# Editing a helical minibinder against an Hpt domain

The starting design was a 64-residue, three-helix minibinder that lay with its first helix across the helices of an Hpt domain-containing protein from Eisenbacteria bacterium.

Target sequence: MDQSNTLIDHSHLEDVSGGDREFEAELMQEFVGSTPRLISDLAQAIVVGDVKRVEISSHTIKGSCRSLGAVLMADPCFQIEKAAREGSLENAPELLQQVQQQFDALCHYIERTWNVKAA

Starting binder sequence: MPPLSPSERRAARLLAKLEMLLMRAASQGDEERAEEIAEAMEDIYDNPDDPDEAIEAAEEALRQ

Predicted starting complex, target first:
Amino acid sequence: MDQSNTLIDHSHLEDVSGGDREFEAELMQEFVGSTPRLISDLAQAIVVGDVKRVEISSHTIKGSCRSLGAVLMADPCFQIEKAAREGSLENAPELLQQVQQQFDALCHYIERTWNVKAA
Amino acid sequence: MPPLSPSERRAARLLAKLEMLLMRAASQGDEERAEEIAEAMEDIYDNPDDPDEAIEAAEEALRQ
Repeated sequence: MDQSNTLIDHSHLEDVSGGDREFEAELMQEFVGSTPRLISDLAQAIVVGDVKRVEISSHTIKGSCRSLGAVLMADPCFQIEKAAREGSLENAPELLQQVQQQFDALCHYIERTWNVKAA
Repeated sequence: MPPLSPSERRAARLLAKLEMLLMRAASQGDEERAEEIAEAMEDIYDNPDDPDEAIEAAEEALRQ
């Protein structure tokens, strides 16, 4: 079972990077460094019920995930965004847990594969 | 899926970097910078056949 292909769609990443490992490492380094604050911001927006901030924050995290091919993490972000756009945060806390779990797994994979430091 | 043309690949590469810089700006609370980057990305998406002008504008914004 190849868990690495599940966490990141390497075909997508290859299309974007052309196989440039230094460029890929730059993207991964920024993702690992910036995402914890955005997840924290999303969590706070959910707690206070700020539907617009939830939509914006989840959209931002989703976009970064899709740029890397991180489809498993992108999916719960998209679900939070879609529901928030419809005015609902009912499932957002549970989906945020999925976001955090996927981010943690992805960070460990990225650190080993592109040799970047976790934030 | 057909392979990306050279122009499409160059745009995709820049968009990926812009997305990460958007994330950085957002994480720092720099909403004006994040909006500027998002607009540059949208300009690239809106000009798929001739992205070069939008690409140059985005690269200039990155230098600030």

All structures and binding outcomes here were predicted by computer, and none was measured.

At the centre, binder A16, M20 and M23 covered a largely hydrophobic patch including target L27, F31, L38 and L68, while binder E19 lay against target G63, S64 and S67. Salt bridges around the edge joined binder R13, R24 and E31 to target D20, E30 and R53, respectively. Each design was made by editing the incumbent, the best binder so far, and was compared with it.

## Design 1: E to G at position 53

Predicted affinity was essentially unchanged. Neither residue at this site in the binder's third helix kept contact with the target, and the starting design remained the incumbent.

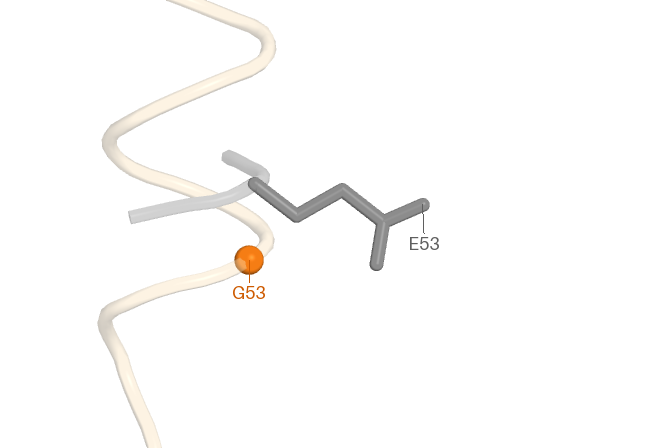
E to G at position 53, with no target residue near enough to draw; close-ups show old side chains in gray, new ones in orange and target residues in blue. Here and below, any dashes link polar atoms that lie close in one sampled model; only those that persist from model to model count as bonds in the text.

## Design 2: A to L at position 12, S to I at position 27, A to D at position 38

The modelled interface improved, and these edits were carried forward. In the first helix, binder A12 had only grazed target V16, whereas leucine packed against both D15 and V16. Binder I27 met target S34, R37 and L38 as serine had, but offered more hydrophobic surface. From the second helix, binder D38 made a new hydrogen bond to target H59.

Binder L22 also settled against target T60, while binder R13 lost its hydrogen bond to the backbone of target S17. Any of the edits could have contributed to the predicted gain.

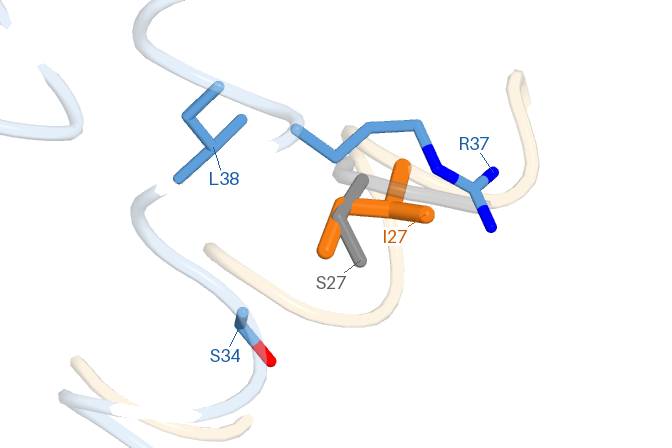
S to I at position 27, beside target S34, R37 and L38.

## Design 3: M to Y at position 23, I to L at position 27, D to Q at position 38

Computed binding went down sharply, and the incumbent stayed. The variant could not be placed reliably on the target, so its contacts were unknown. Binder M23 had fitted among target F31, S34, T35, L38 and S64, where a rigid tyrosine ring may have been too bulky. The other edits also altered contact residues and could have shared responsibility.

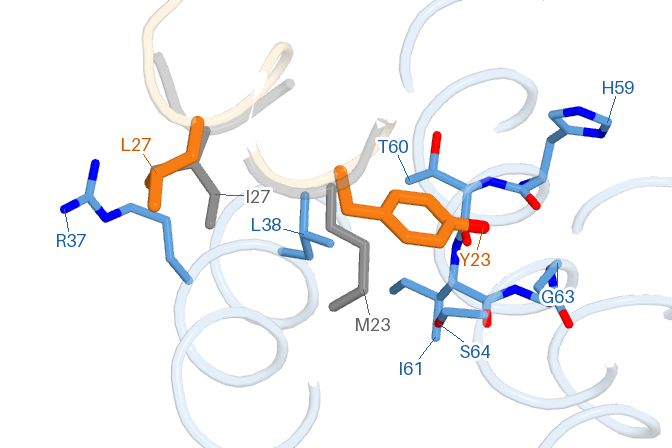
M to Y at position 23 and I to L at position 27, laid onto the earlier design's pose near target L38, H59, T60 and S64.

## Design 4: L to M at position 12, L to I at position 22, I to M at position 27

This combination gave a predicted loss and was dropped. Binder M12 kept leucine's contacts, but I22 only brushed target T60, and M27 no longer reached target L38. Binder M20 also lost target F31 and L68. Although the edits preserved hydrophobic character, the new shapes seemed to fit less closely.

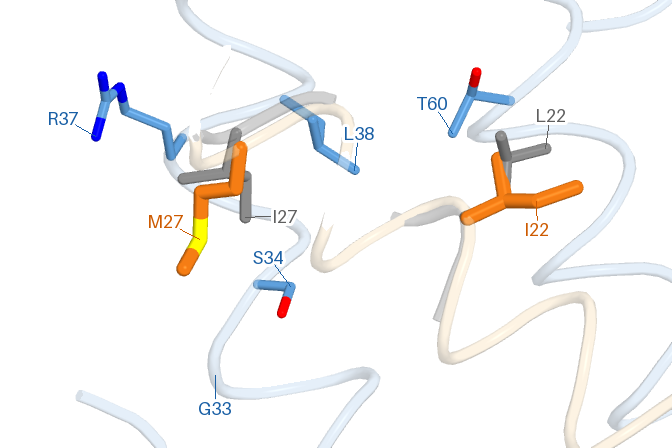
I to M at position 27 and L to I at position 22, near target S34, R37, L38 and T60.

## Design 5: A to V at position 26

Predicted affinity increased, making this the incumbent. Near the end of the binder's first helix, alanine had scarcely reached target L38. Valine packed against target L38, I56 and T60, suggesting that its extra methyl groups filled a small hollow. Binder M23 gained target T60 and lost F31, while binder M20 lost target L27.

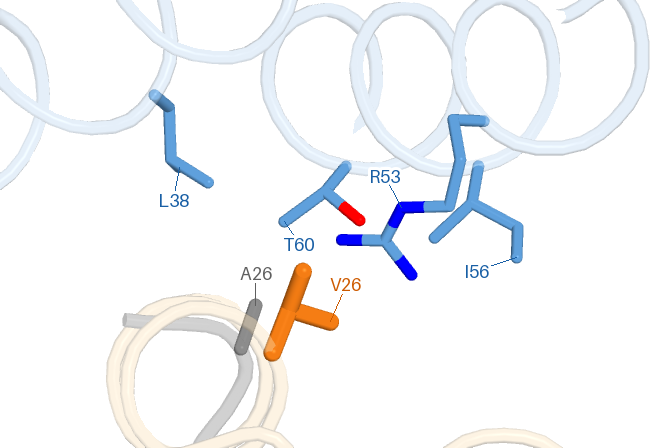
A to V at position 26, among target L38, R53, I56 and T60.

## Design 6: M to N at position 1, R to K at position 9, D to H at position 43, E to R at position 59

Together these edits were predicted to be advantageous, and all were kept. Binder positions 1, 43 and 59 had no lasting target contact before or after. Binder R9 had been forming a salt bridge with target D15, which lysine hardly reached, while binder R13 regained its hydrogen bond to the backbone of target S17. The contacts offered no clear explanation.

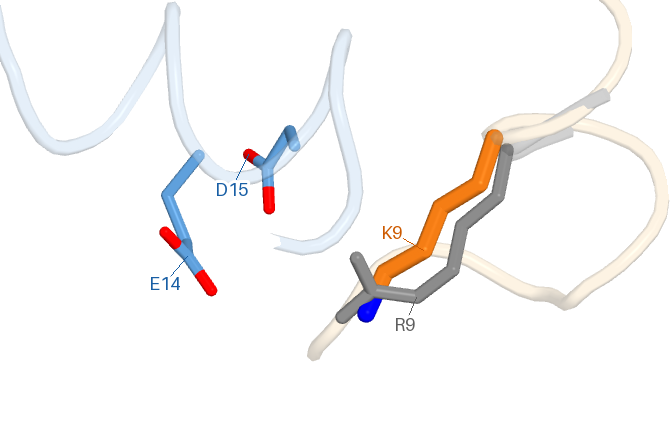
R to K at position 9, near target E14 and D15.

## Design 7: A to T at position 25, A to V at position 61

Computed binding went up, and this became the incumbent. Neither binder site, in the first and third helices respectively, held contact with the target before or after, so the contacts left the result unexplained.

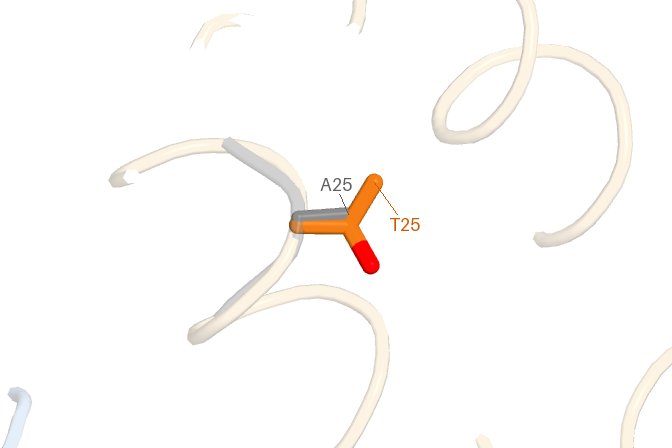
A to T at position 25, with no target residue within drawing range.

## Design 8: E to N at position 19

The edit was predicted to be tolerated, without displacing the incumbent. Binder E19 had packed on target G63 and S67. The shorter, neutral asparagine packed on G63 and S64 and hydrogen-bonded to S67 and the G63 backbone. A negative charge appeared unnecessary here, and the new hydrogen bonds brought no evident advantage.

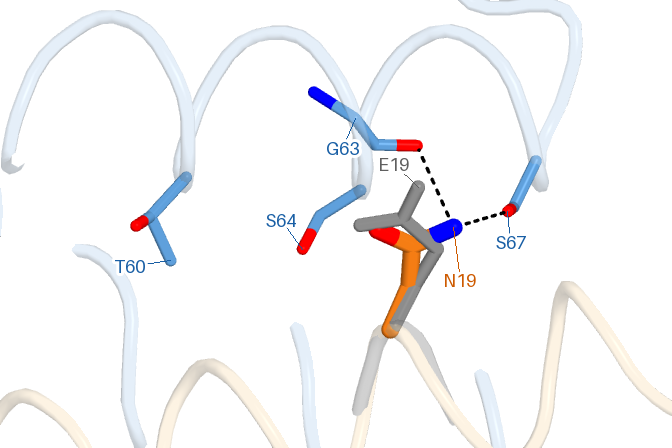
E to N at position 19, facing target T60, G63, S64 and S67.

## Design 9: I to T at position 37, E to Q at position 42

The modelled interface deteriorated, so neither edit was kept. Both sites lay in the binder's second helix, without steady target contact in either form. Yet binder M20 lost target L68, and binder E19 traded target S67 for packing and a backbone hydrogen bond at S64. Replacing a hydrophobic isoleucine may have altered the support behind the binding helix.

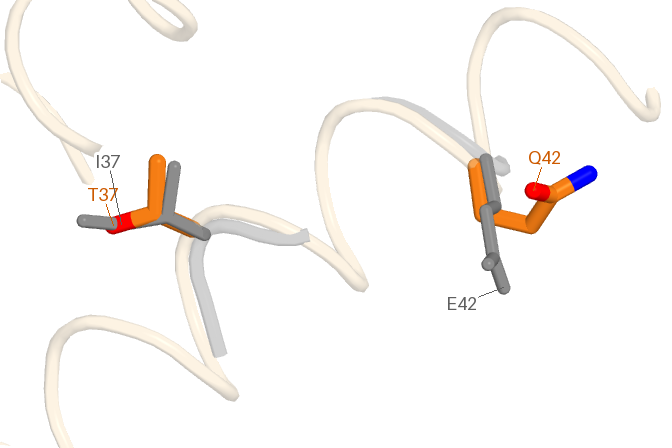
I to T at position 37 and E to Q at position 42, with no target residue close enough to show.

## Design 10: R to L at position 10, L to K at position 15

Predicted affinity held about level, leaving the incumbent in place. Binder position 10 stayed clear of the target, and K15 skimmed target S67 as leucine had. Both first-helix sites were probably too peripheral for these charge changes to matter much.

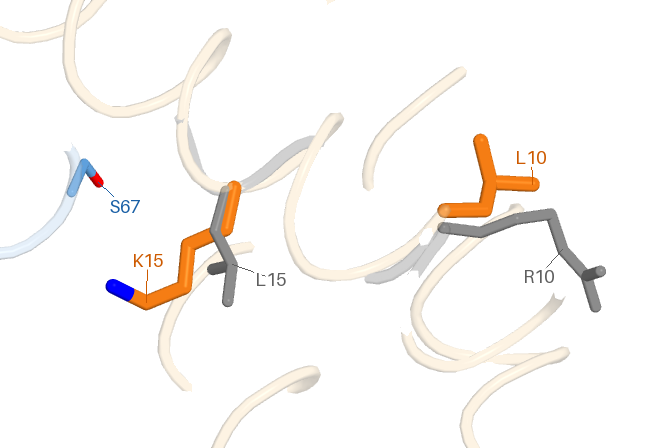
L to K at position 15 and R to L at position 10, with target S67.

## Design 11: L to F at position 12, L to Q at position 15, A to R at position 16, E to D at position 19

A large predicted loss followed, and the edits were discarded. No dependable binding arrangement emerged. Binder A16 had rested on target L27, a hydrophobic spot plausibly ill suited to a long, charged arginine. Phenylalanine at binder position 12 might also have crowded target D15 and V16, but no edit could be singled out.

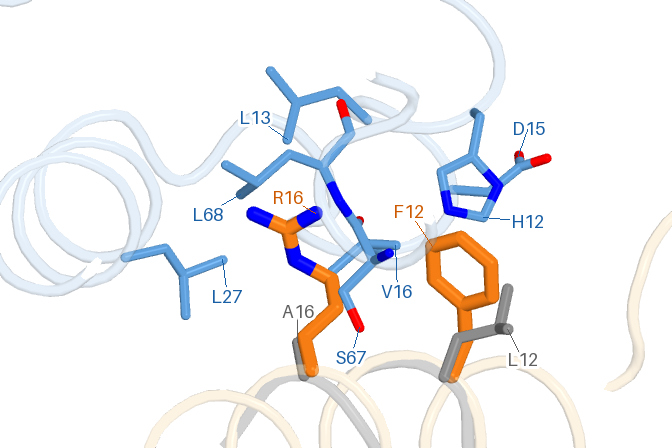
A to R at position 16 and L to F at position 12, laid onto the earlier design's pose near target D15, V16, L27 and L68.

## Design 12: E to N at position 19, A to H at position 57

Computed binding barely moved, and the incumbent stood. Binder N19 again hydrogen-bonded to target S67 and the G63 backbone. Position 57, in the binder's third helix, stayed off the interface with either side chain.

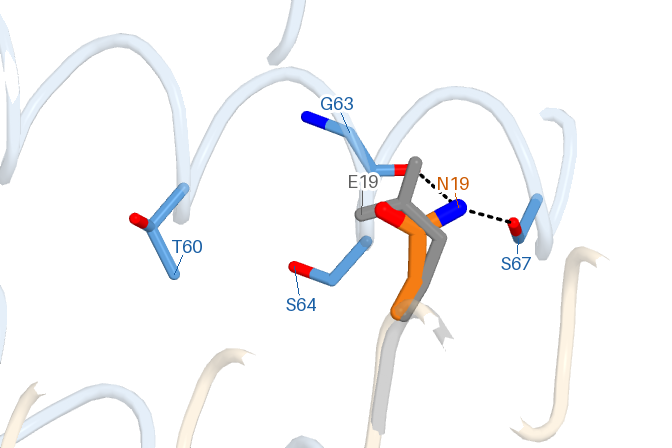
E to N at position 19, near target G63, S64 and S67.

## Design 13: V to L at position 26

Predicted affinity decreased, and valine was retained. Binder L26 still packed on target I56 and T60 but lost L38. Binder D38 stopped packing on target H59, and binder E19 shifted from target S67 to S64. Alongside the alanine result, this suggested a hollow that alanine underfilled and the longer leucine fitted awkwardly.

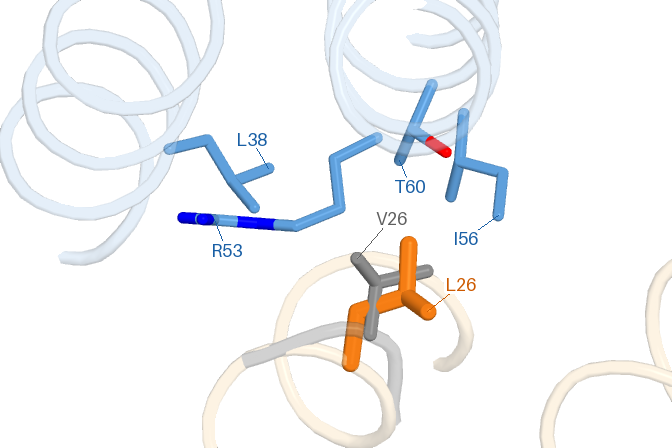
V to L at position 26, among target L38, R53, I56 and T60.

## Design 14: S to T at position 5, E to N at position 19

The pair was predicted to be neutral and was not carried forward. Position 5, in the binder's opening loop, made no sustained target contact as either residue. Binder N19 repeated its hydrogen bonds to target G63 and S67.

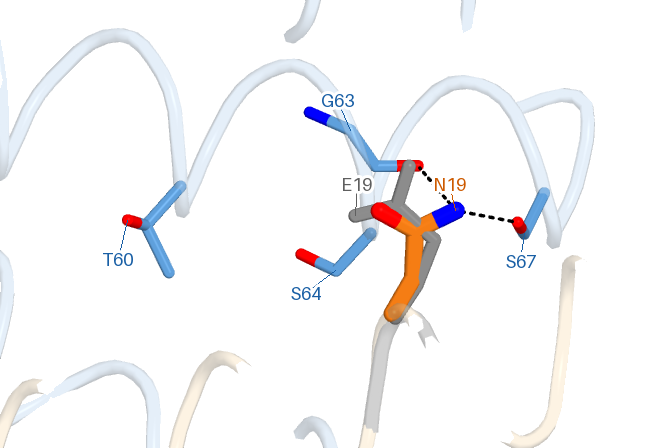
E to N at position 19, alongside target T60, G63, S64 and S67.

## Design 15: L to K at position 15, E to N at position 19, Q to A at position 28

Computed binding went down, so the incumbent remained. Binder K15 only grazed target S67, position 28 stayed out of contact, and N19 packed on target G63 and S64 without its hydrogen bonds. Binder A16 and M20 gained target F23, but M20 lost target S64 and L68, and binder V26 lost target T60.

The first helix seemed to have shifted. Since K15 and N19 had been tolerated in separate designs, either A28 or the combination may have been responsible.

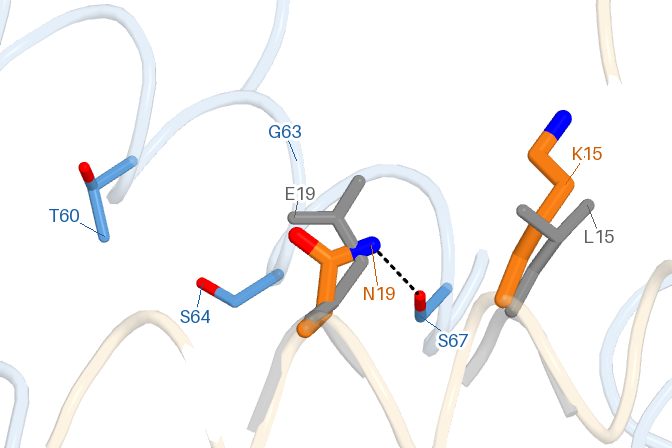
E to N at position 19 and L to K at position 15, near target G63, S64 and S67.

## Design 16: R to H at position 13, K to E at position 17, L to A at position 22, I to A at position 27

The modelled interface deteriorated severely, and none of the edits was kept. Binder H13 and E17 still packed on target F23, but the salt bridge from position 13 to target D20 disappeared. Binder A22 scarcely reached target T60. Binder A27 lost target S34, though it kept R37 and L38 and made a backbone hydrogen bond to R37.

Binder A16 gained target F23, while binder M20 lost target L68 and binder V26 lost target I56. Thinner packing and less favorable charge near target D20 probably both contributed.

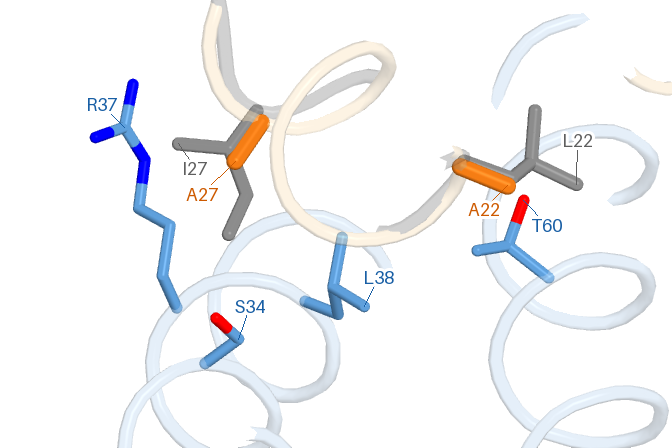
I to A at position 27 and L to A at position 22, near target S34, R37, L38 and T60.

## Design 17: E to P at position 19

This edit was predicted to be highly damaging and was rejected. Proline kept glutamate's packing on target G63 and S67 and added S64, while binder L12 lost target V16. Unlike glutamate and asparagine, proline cannot donate a backbone hydrogen bond, so it probably distorted the middle of the binding helix.

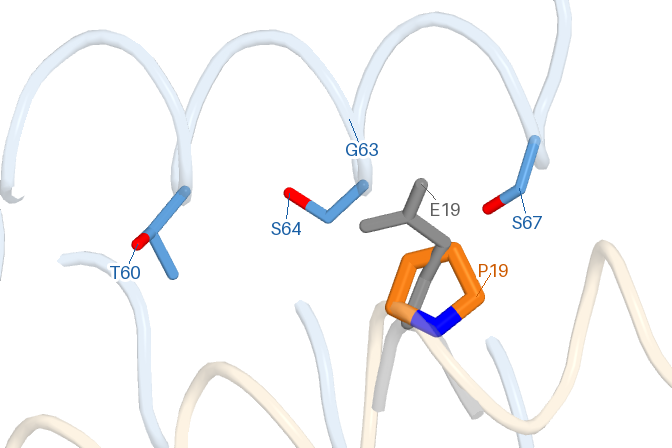
E to P at position 19, facing target T60, G63, S64 and S67.

## The final design

Design 7 was the best overall, with a confidently modelled interface and a large predicted gain over the start. It carried the edits of designs 2, 5, 6 and 7.

Final binder sequence: NPPLSPSEKRALRLLAKLEMLLMRTVIQGDEERAEEIDEAMEHIYDNPDDPDEAIEAAREVLRQ

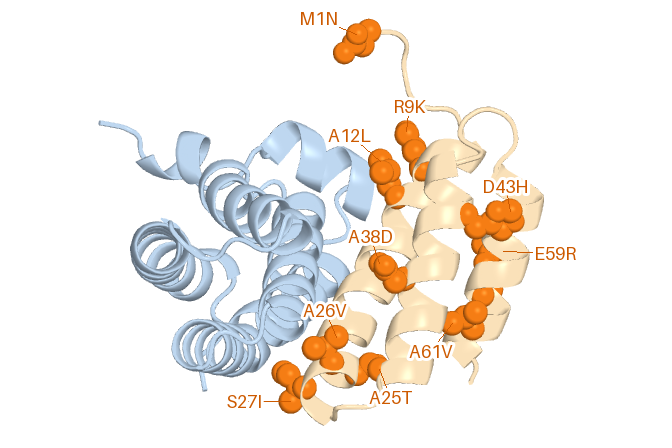
The final complex, with the target in pale blue, the binder in pale orange and side chains that differ from the start as orange spheres.

## What this target wants from a binder

The predictions favored an unbroken first helix with a closely fitted hydrophobic face. At its centre, binder A16 met target L27, flexible M20 reached target F31 and L68, and M23 lay against target T35, L38 and T60. Binder L12 on target V16, L22 on target T60 and I27 on target L38 extended that face, though none was tested alone. The clearest size preference was at binder position 26, where compact, branched valine suited target L38, I56 and T60 better than alanine or leucine.

At the rim, the favored design paired positive binder R13 and R24 with target D20 and E30, and used binder D38 to hydrogen-bond to target H59. Binder position 19 accepted either glutamate or asparagine against target G63 and S67.

The predictions argued against proline at binder position 19 and leucine at 26. Less certainly, because the edits came in groups, they disfavored bulky residues at 16 and 23, trimming 22 and 27 to alanine, and giving up the salt bridge at 13. Sites away from the target also affected computed binding in both directions, so they could not be assumed free to change.